# Shaping a minibinder for an HPt domain

The target is an HPt domain-containing protein from Planctomycetaceae, and the sequence shown may be just one domain of it. The site is mostly helical, mixing acidic side chains with hydrophobic ones and some arginines. The binder has 89 residues and meets it with two helices.

Target sequence: MISTQNLEPVRSEYADDEDFAELLEMFAEEIPDRRQRLEAAFADQNIEEVKTLAHQLKGAGGGYGYPDLTVVAARLESACKELDSAAMQTHYEALHAYLARITH

Starting binder: EEEEEEEEEEEEEEDEEVRREFERENADEREERKRRIKRGIRRRARAAGASEEEVEAALAEKERIIDAMLDSLLEGLLRRFRRALAAAA

Predicted structure:
């Protein structure tokens, strides 16, 4: 299957503001761990952990100026609340792929 | 039914206590990083010609953003901390 994922790095809305450069870099350095945690929770079918991780990423998207992260994370969180397995799979894949695009 | 609700409330209290304890242990580093960033904001704004009133207004607005960013960072570190506690048990 040809992936529709975009491998280009995603830039924060604050990316050109030197005042936030250190914090943006620290956030990007944390992303591989958060991505790995999300992957492990999803593989274990630990819906509550997936929901928690999605909720935190939704908030982080707003705080760090990644509005698309907030959107994708919110969709996964909602799917978890509804226990909609098909939606969880779809939005997990989207969020997992999106996180790979946040690099330092 | 009543026991189930009580157990959920106890778990929420324990999670919040772990969070507060972690935040206390990391408060000095968080505050020092925040101060350093705020000094940078002042320096760059003054270099760009901002008045002192403009510097303080920008600082007040950016401080909210800084707090949100630091809180998100600590959430990630807290998850690692909880993982370490669980592995040690």
């Amino acid at each position: 299957m040809i992936s529709t994922q975009n491998l280009e790095p995603v830039r924060s809305e604050y990316a050109d503001d030197e005042d936030f450069a250190e914090l943006l870099e620290m956030f990007a350095e944390e992303i591989p761990d958060r991505r790995q945690r999300l992957e492990a929770a999803f593989a274990d079918q630990n819906i509550e952990e997936v929901k928690t991780l999605a909720h935190q990423l939704k908030g982080a998207g707003g705080g760090y100026g990644y509005p698309d992260l907030t959107v994708v994370a919110a969709r996964l969180e909602s799917a978890c609340k509804e226990l909609d397995s098909a939606a969880m799979q779809t939005h997990y894949e989207a969020l997992h792929a999106y996180l790979a695009r946040i690099t330092h | 039914e009543e026991e189930e609700e009580e157990e959920e409330e106890e778990e929420e209290e324990e999670d919040e206590e772990v969070r507060r304890e972690f935040e206390r242990e990391n408060a000095d580093e968080r505050e020092e990083r925040k101060r350093r960033i705020k000094r940078g904001i002042r320096r760059r704004a003054r270099a760009a010609g901002a008045s002192e009133e403009e510097v303080e207004a920008a600082l007040a607005e950016k401080e909210r953003i800084i707090d949100a960013m630091l809180d998100s960072l600590l959430e990630g570190l807290l998850r690692r901390f909880r993982r370490a506690l669980a592995a040690a048990a």

All structures and binding effects here are computed, not measured, and may be mistaken. Each step tests a swap on the running best, initially the starting binder.

## Step 1: A60E

Binder Ala60, on helix 2, has no steady target contact. What does glutamate do here?

Prediction: Binding is essentially unchanged, and the swap is dropped. Glu60 makes no lasting contact either.

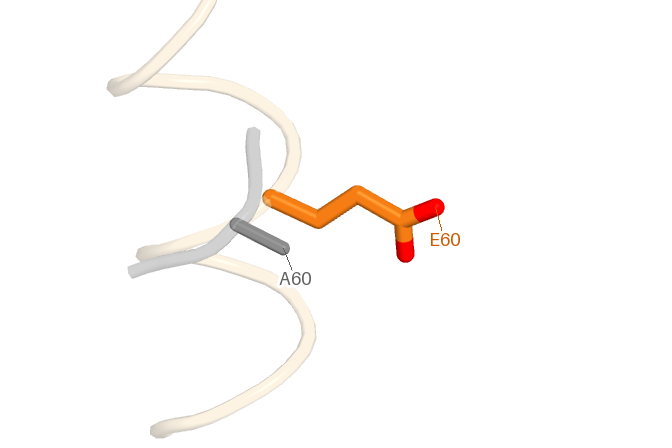
A60E, with the old side chain gray and the new orange; target residues, blue in the close-ups, are too distant to appear. Here and below, any dashes link polar atoms that lie close in one sampled model; some don't hold up in repeat predictions, and the text doesn't count them.

## Step 2: I37Y

Binder Ile37, on helix 1, rests against target Leu23. How does tyrosine compare?

Prediction: The effect is positive, and I37Y enters the running best. Tyr37 keeps Leu23 while touching and hydrogen-bonding to target Glu22, and binder Ile66 also reaches Leu23. A hydrophobic ring with a polar tip probably suits these unlike neighbors.

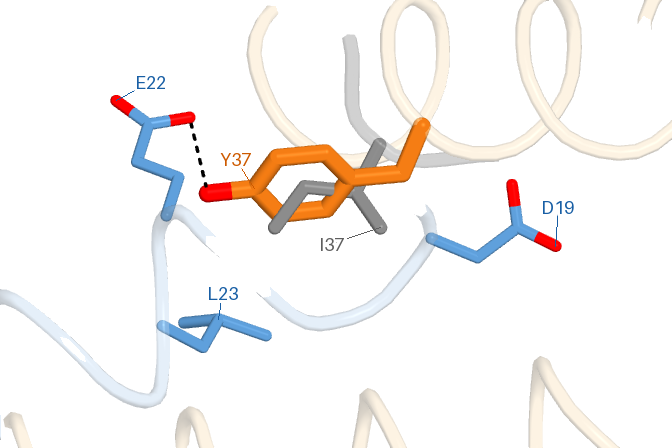
I37Y with target Asp19, Glu22 and Leu23.

## Step 3: R44D

Binder Arg44, on helix 1, lies against target Glu18 and Asp19 and forms salt bridges with both. What follows from aspartate?

Prediction: The swap greatly impairs binding and is discarded. The binder can no longer be placed reliably, plausibly because repulsion replaces attraction at this acidic patch.

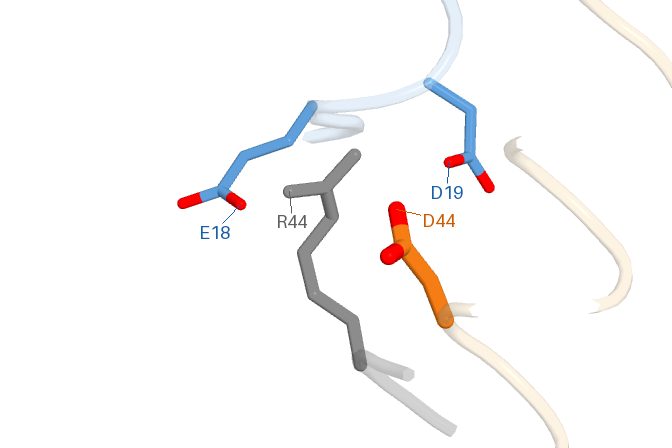
R44D with target Glu18 and Asp19.

## Step 4: L77V

Binder Leu77, on helix 2, only grazes target Glu30. Does the smaller valine matter?

Prediction: The effect is neutral, so leucine stays. Val77 has no steady contact, but there seems to have been little to lose.

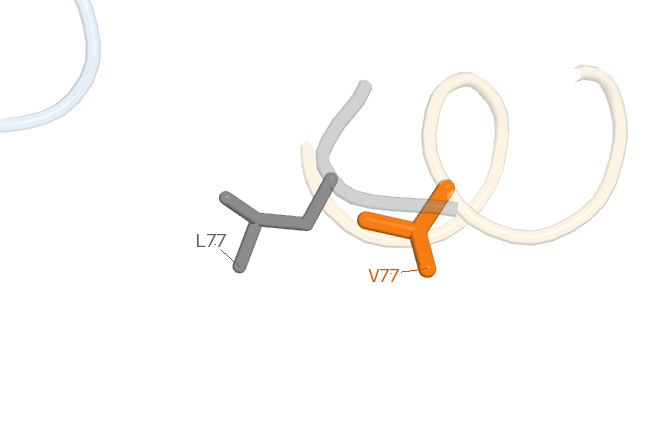
L77V, with no target residue near enough to draw.

## Step 5: I41M

Binder Ile41, on helix 1, sits against target Asp19. How does flexible methionine fare?

Prediction: The effect is strongly negative, and isoleucine remains. Met41 keeps Asp19 and adds target Phe20, so the contacts do not explain the loss.

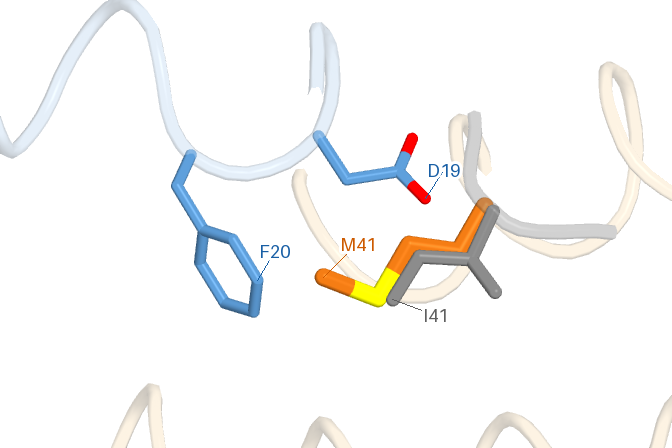
I41M with target Asp19 and Phe20.

## Step 6: S72A

Binder Ser72, on helix 2, touches target Tyr64. What happens with alanine?

Prediction: Binding hardly changes, and the running best stands. Ala72 still meets Tyr64, suggesting that the serine hydroxyl contributes little.

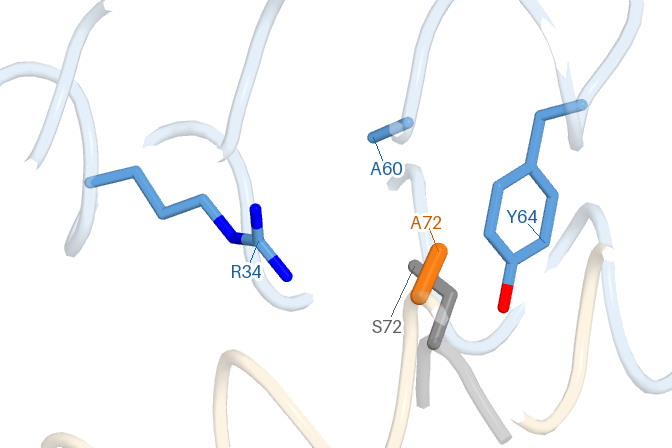
S72A with target Arg34, Ala60 and Tyr64.

## Step 7: I66E

Binder Ile66, on helix 2, nestles against target Phe20 and Leu23. What is the effect of glutamate?

Prediction: Binding is severely impaired, so the swap is rejected. No dependable bound arrangement emerges, probably because burying a charge against hydrophobic side chains is costly.

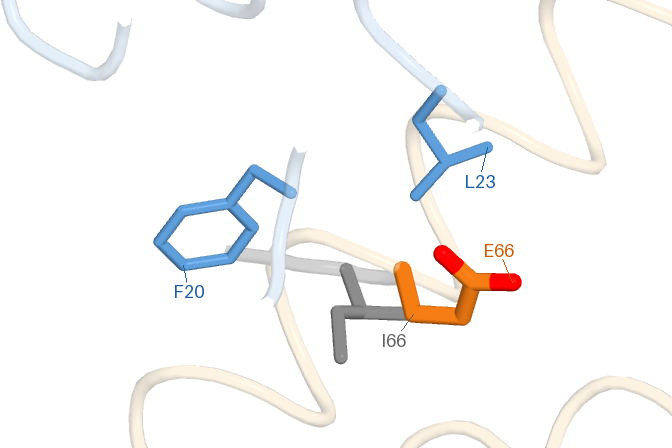
I66E laid onto the earlier design's pose, with target Phe20 and Leu23.

## Step 8: G76S

Binder Gly76, on helix 2, just brushes target Glu30 and Arg34. What does serine change?

Prediction: The swap improves binding and joins I37Y in the running best. Ser76 hydrogen-bonds to Glu30, although binder Ile66 loses touch with target Leu23. The new bond is the likely benefit, and replacing glycine may also steady the helix.

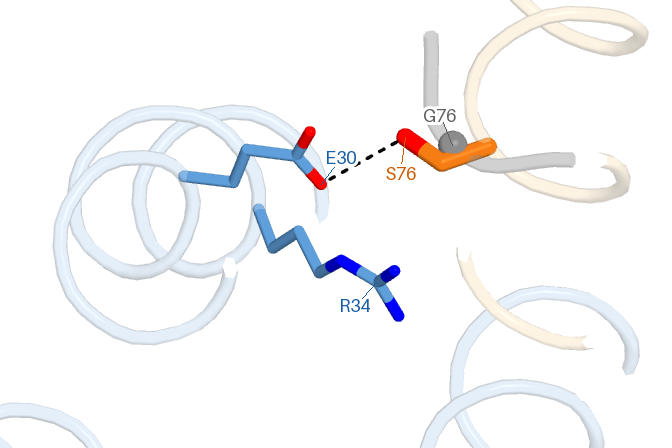
G76S with target Glu30 and Arg34.

## Step 9: A60R

Binder Ala60 still has no steady partner on the target. How does long, positive arginine perform?

Prediction: There is no appreciable effect, and alanine stays. Arg60 finds no partner, though binder Ile66 regains target Leu23. With either charge tolerated, this position appears to lie outside the interface.

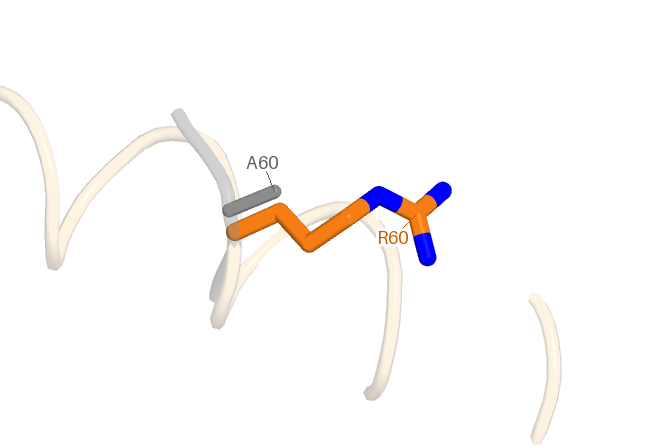
A60R, with no target residue within drawing range.

## Step 10: R83E

Binder Arg83, on helix 2, lies against target Arg37, bringing like charges together. What comes of reversing the charge?

Prediction: Binding stays about level, and the swap is not kept. Glu83 forms a salt bridge with Arg37, while binder Arg80 pairs with target Asp33 but also nears Arg37. These changes may offset one another, or water may weaken such charge pairs.

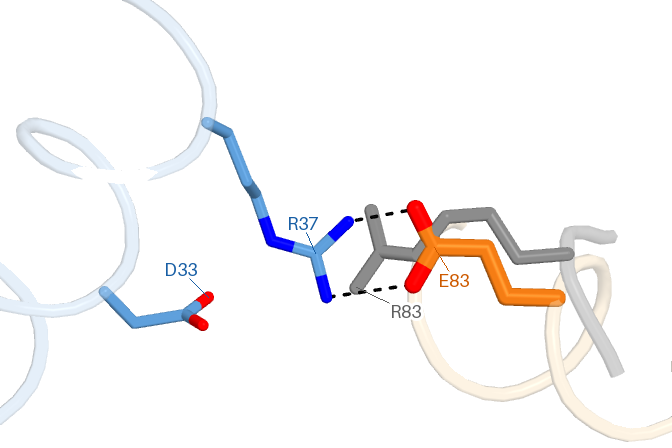
R83E with target Asp33 and Arg37.

## Step 11: S72L

Binder Ser72 still leans on target Tyr64. What does leucine do in its place?

Prediction: A positive effect adds S72L to the running best. Leu72 touches target Ala60 and Gly63 as well as Tyr64. It probably fills space over these small residues that serine and alanine leave open.

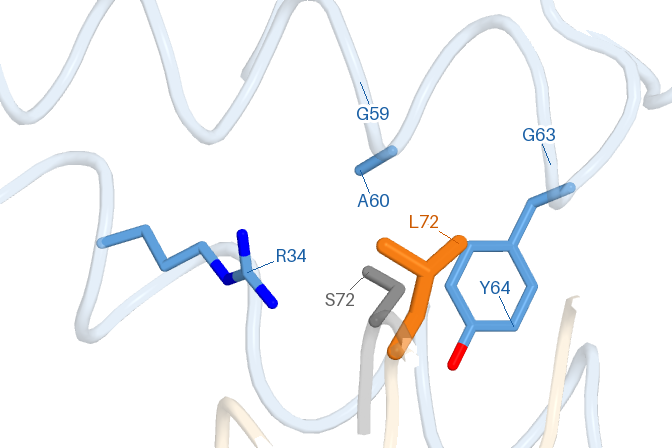
S72L with target Arg34, Gly59, Ala60, Gly63 and Tyr64.

## Step 12: R44H

Binder Arg44 touches target Glu18 and makes salt bridges with it and Asp19. How does histidine compare?

Prediction: The effect is sharply negative, so arginine remains. The binder shifts, with His44 meeting target Tyr14 and Phe20 and hydrogen-bonding to Asp17. Binder Tyr37 and Ile41 lose target Glu22 and Asp19, respectively, and new contacts elsewhere apparently fail to compensate. Like aspartate, mostly neutral histidine lacks the long, positive side chain that seems to anchor this region.

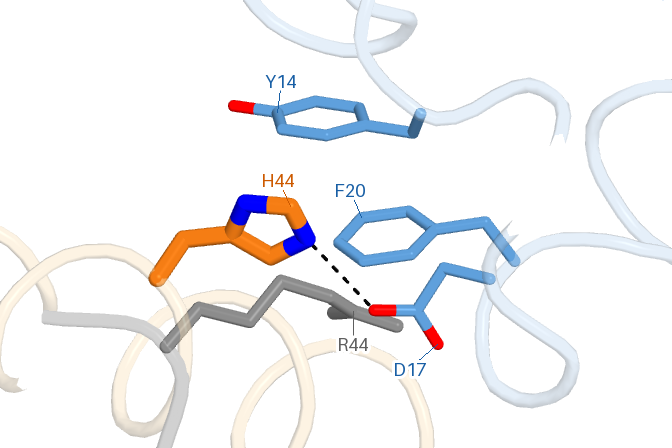
R44H, with the old binder laid onto the new pose beside target Tyr14, Asp17 and Phe20.

## Step 13: E4A

Binder Glu4, early in helix 1, has no lasting target contact. Does alanine make a difference?

Prediction: Binding is much the same, and the swap is set aside. Ala4 likewise engages nothing on the target.

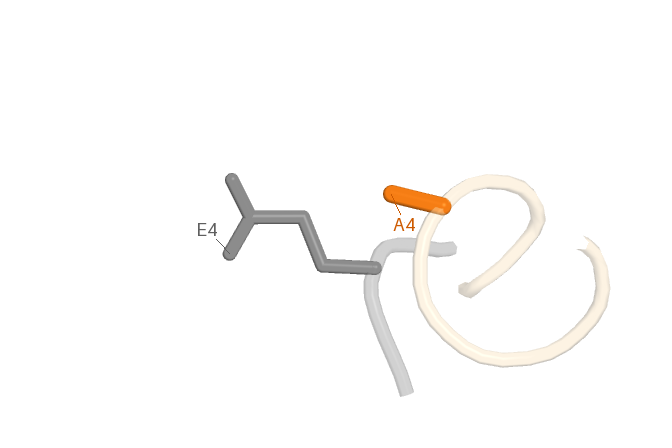
E4A, with no target residue close enough to show.

## Step 14: I41H

Binder Ile41 still rests on target Asp19. What results from histidine?

Prediction: The swap heavily impairs binding and is dropped. His41 scarcely reaches Asp19, binder Tyr37 no longer lies against target Glu22, and binder Met69 loses its backbone hydrogen bond to target Tyr64. Since methionine also fares poorly, isoleucine's compact, branched shape may matter more than hydrophobicity alone.

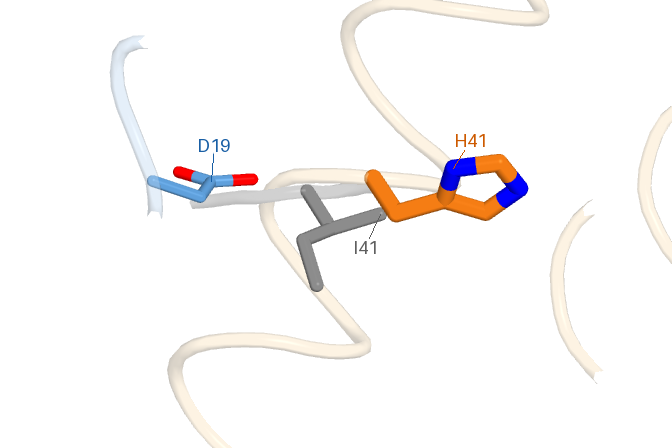
I41H with target Asp19.

## Step 15: R80K

Binder Arg80, on helix 2, has no steady target contact in the running best. What does lysine change?

Prediction: The effect is negligible, and arginine is retained. Lys80 forms a salt bridge with target Glu30, but the cost of ordering a flexible side chain may cancel the gain.

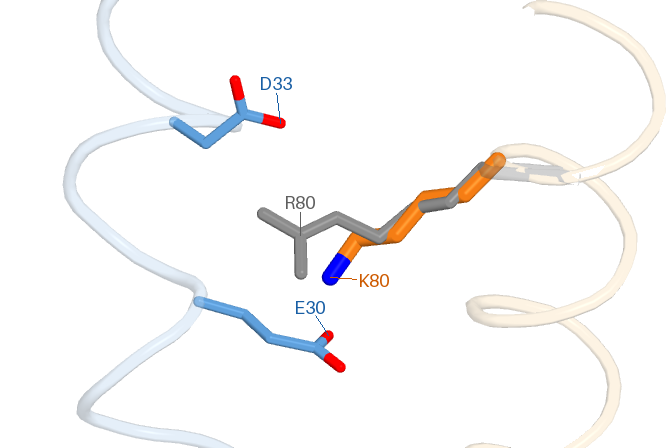
R80K with target Glu30 and Asp33.

## Step 16: R79N

Binder Arg79, on helix 2, touches and hydrogen-bonds to target Gln56, near the like charge of target Arg34. How does asparagine fare?

Prediction: Binding neither clearly improves nor worsens, so the swap is left out. Asn79 only skims Gln56, while binder Leu72 gains target Gly59. Relief from repulsion may balance the lost hydrogen bond.

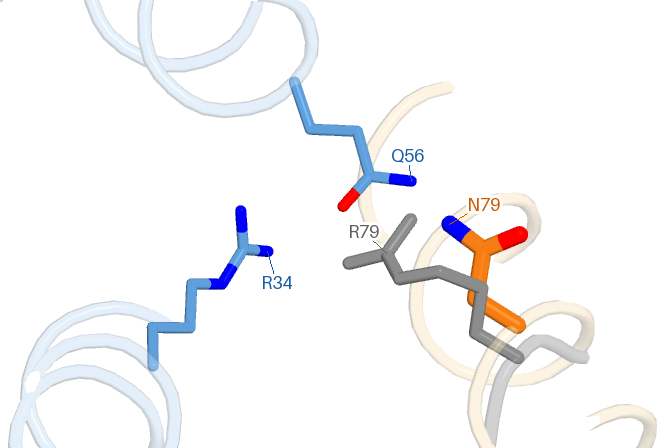
R79N with target Arg34 and Gln56.

## The overall best design

The best design carries I37Y/S72L/G76S and is predicted to bind far better than the start, with a confidently modelled interface.

Final binder: EEEEEEEEEEEEEEDEEVRREFERENADEREERKRRYKRGIRRRARAAGASEEEVEAALAEKERIIDAMLDLLLESLLRRFRRALAAAA

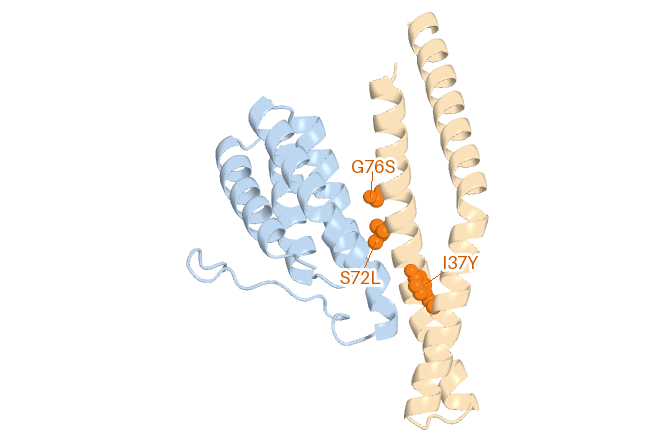
The whole final complex, with the target pale blue, the binder pale orange and side chains that differ from the start as orange spheres.

## What this target wants from a binder

The predictions favor positive charge facing the target's acidic stretch, especially binder Arg44 at Glu18 and Asp19, with Ile41 alongside. Binder Lys62 also pairs with target Asp17 and Asp19, and binder Arg36 with target Glu22, though neither was varied.

They also favor hydrophobic cover for target Tyr14, Phe20, Leu23, Met26 and Tyr64. Binder Ile66 and the untested Ile65, Met69, Leu70 and Leu73 supply it, and leucine at 72 extends it over target Ala60 and Gly63. Hydrogen-bond donors are favored at binder position 37 (tyrosine, for target Glu22) and 76 (serine, for target Glu30).

The swaps to avoid, by these predictions, are aspartate or histidine at binder position 44, methionine or histidine at 41, and glutamate at 66. Those tried at 4, 60, 77, 79, 80 and 83 make little predicted difference, even when they create a salt bridge.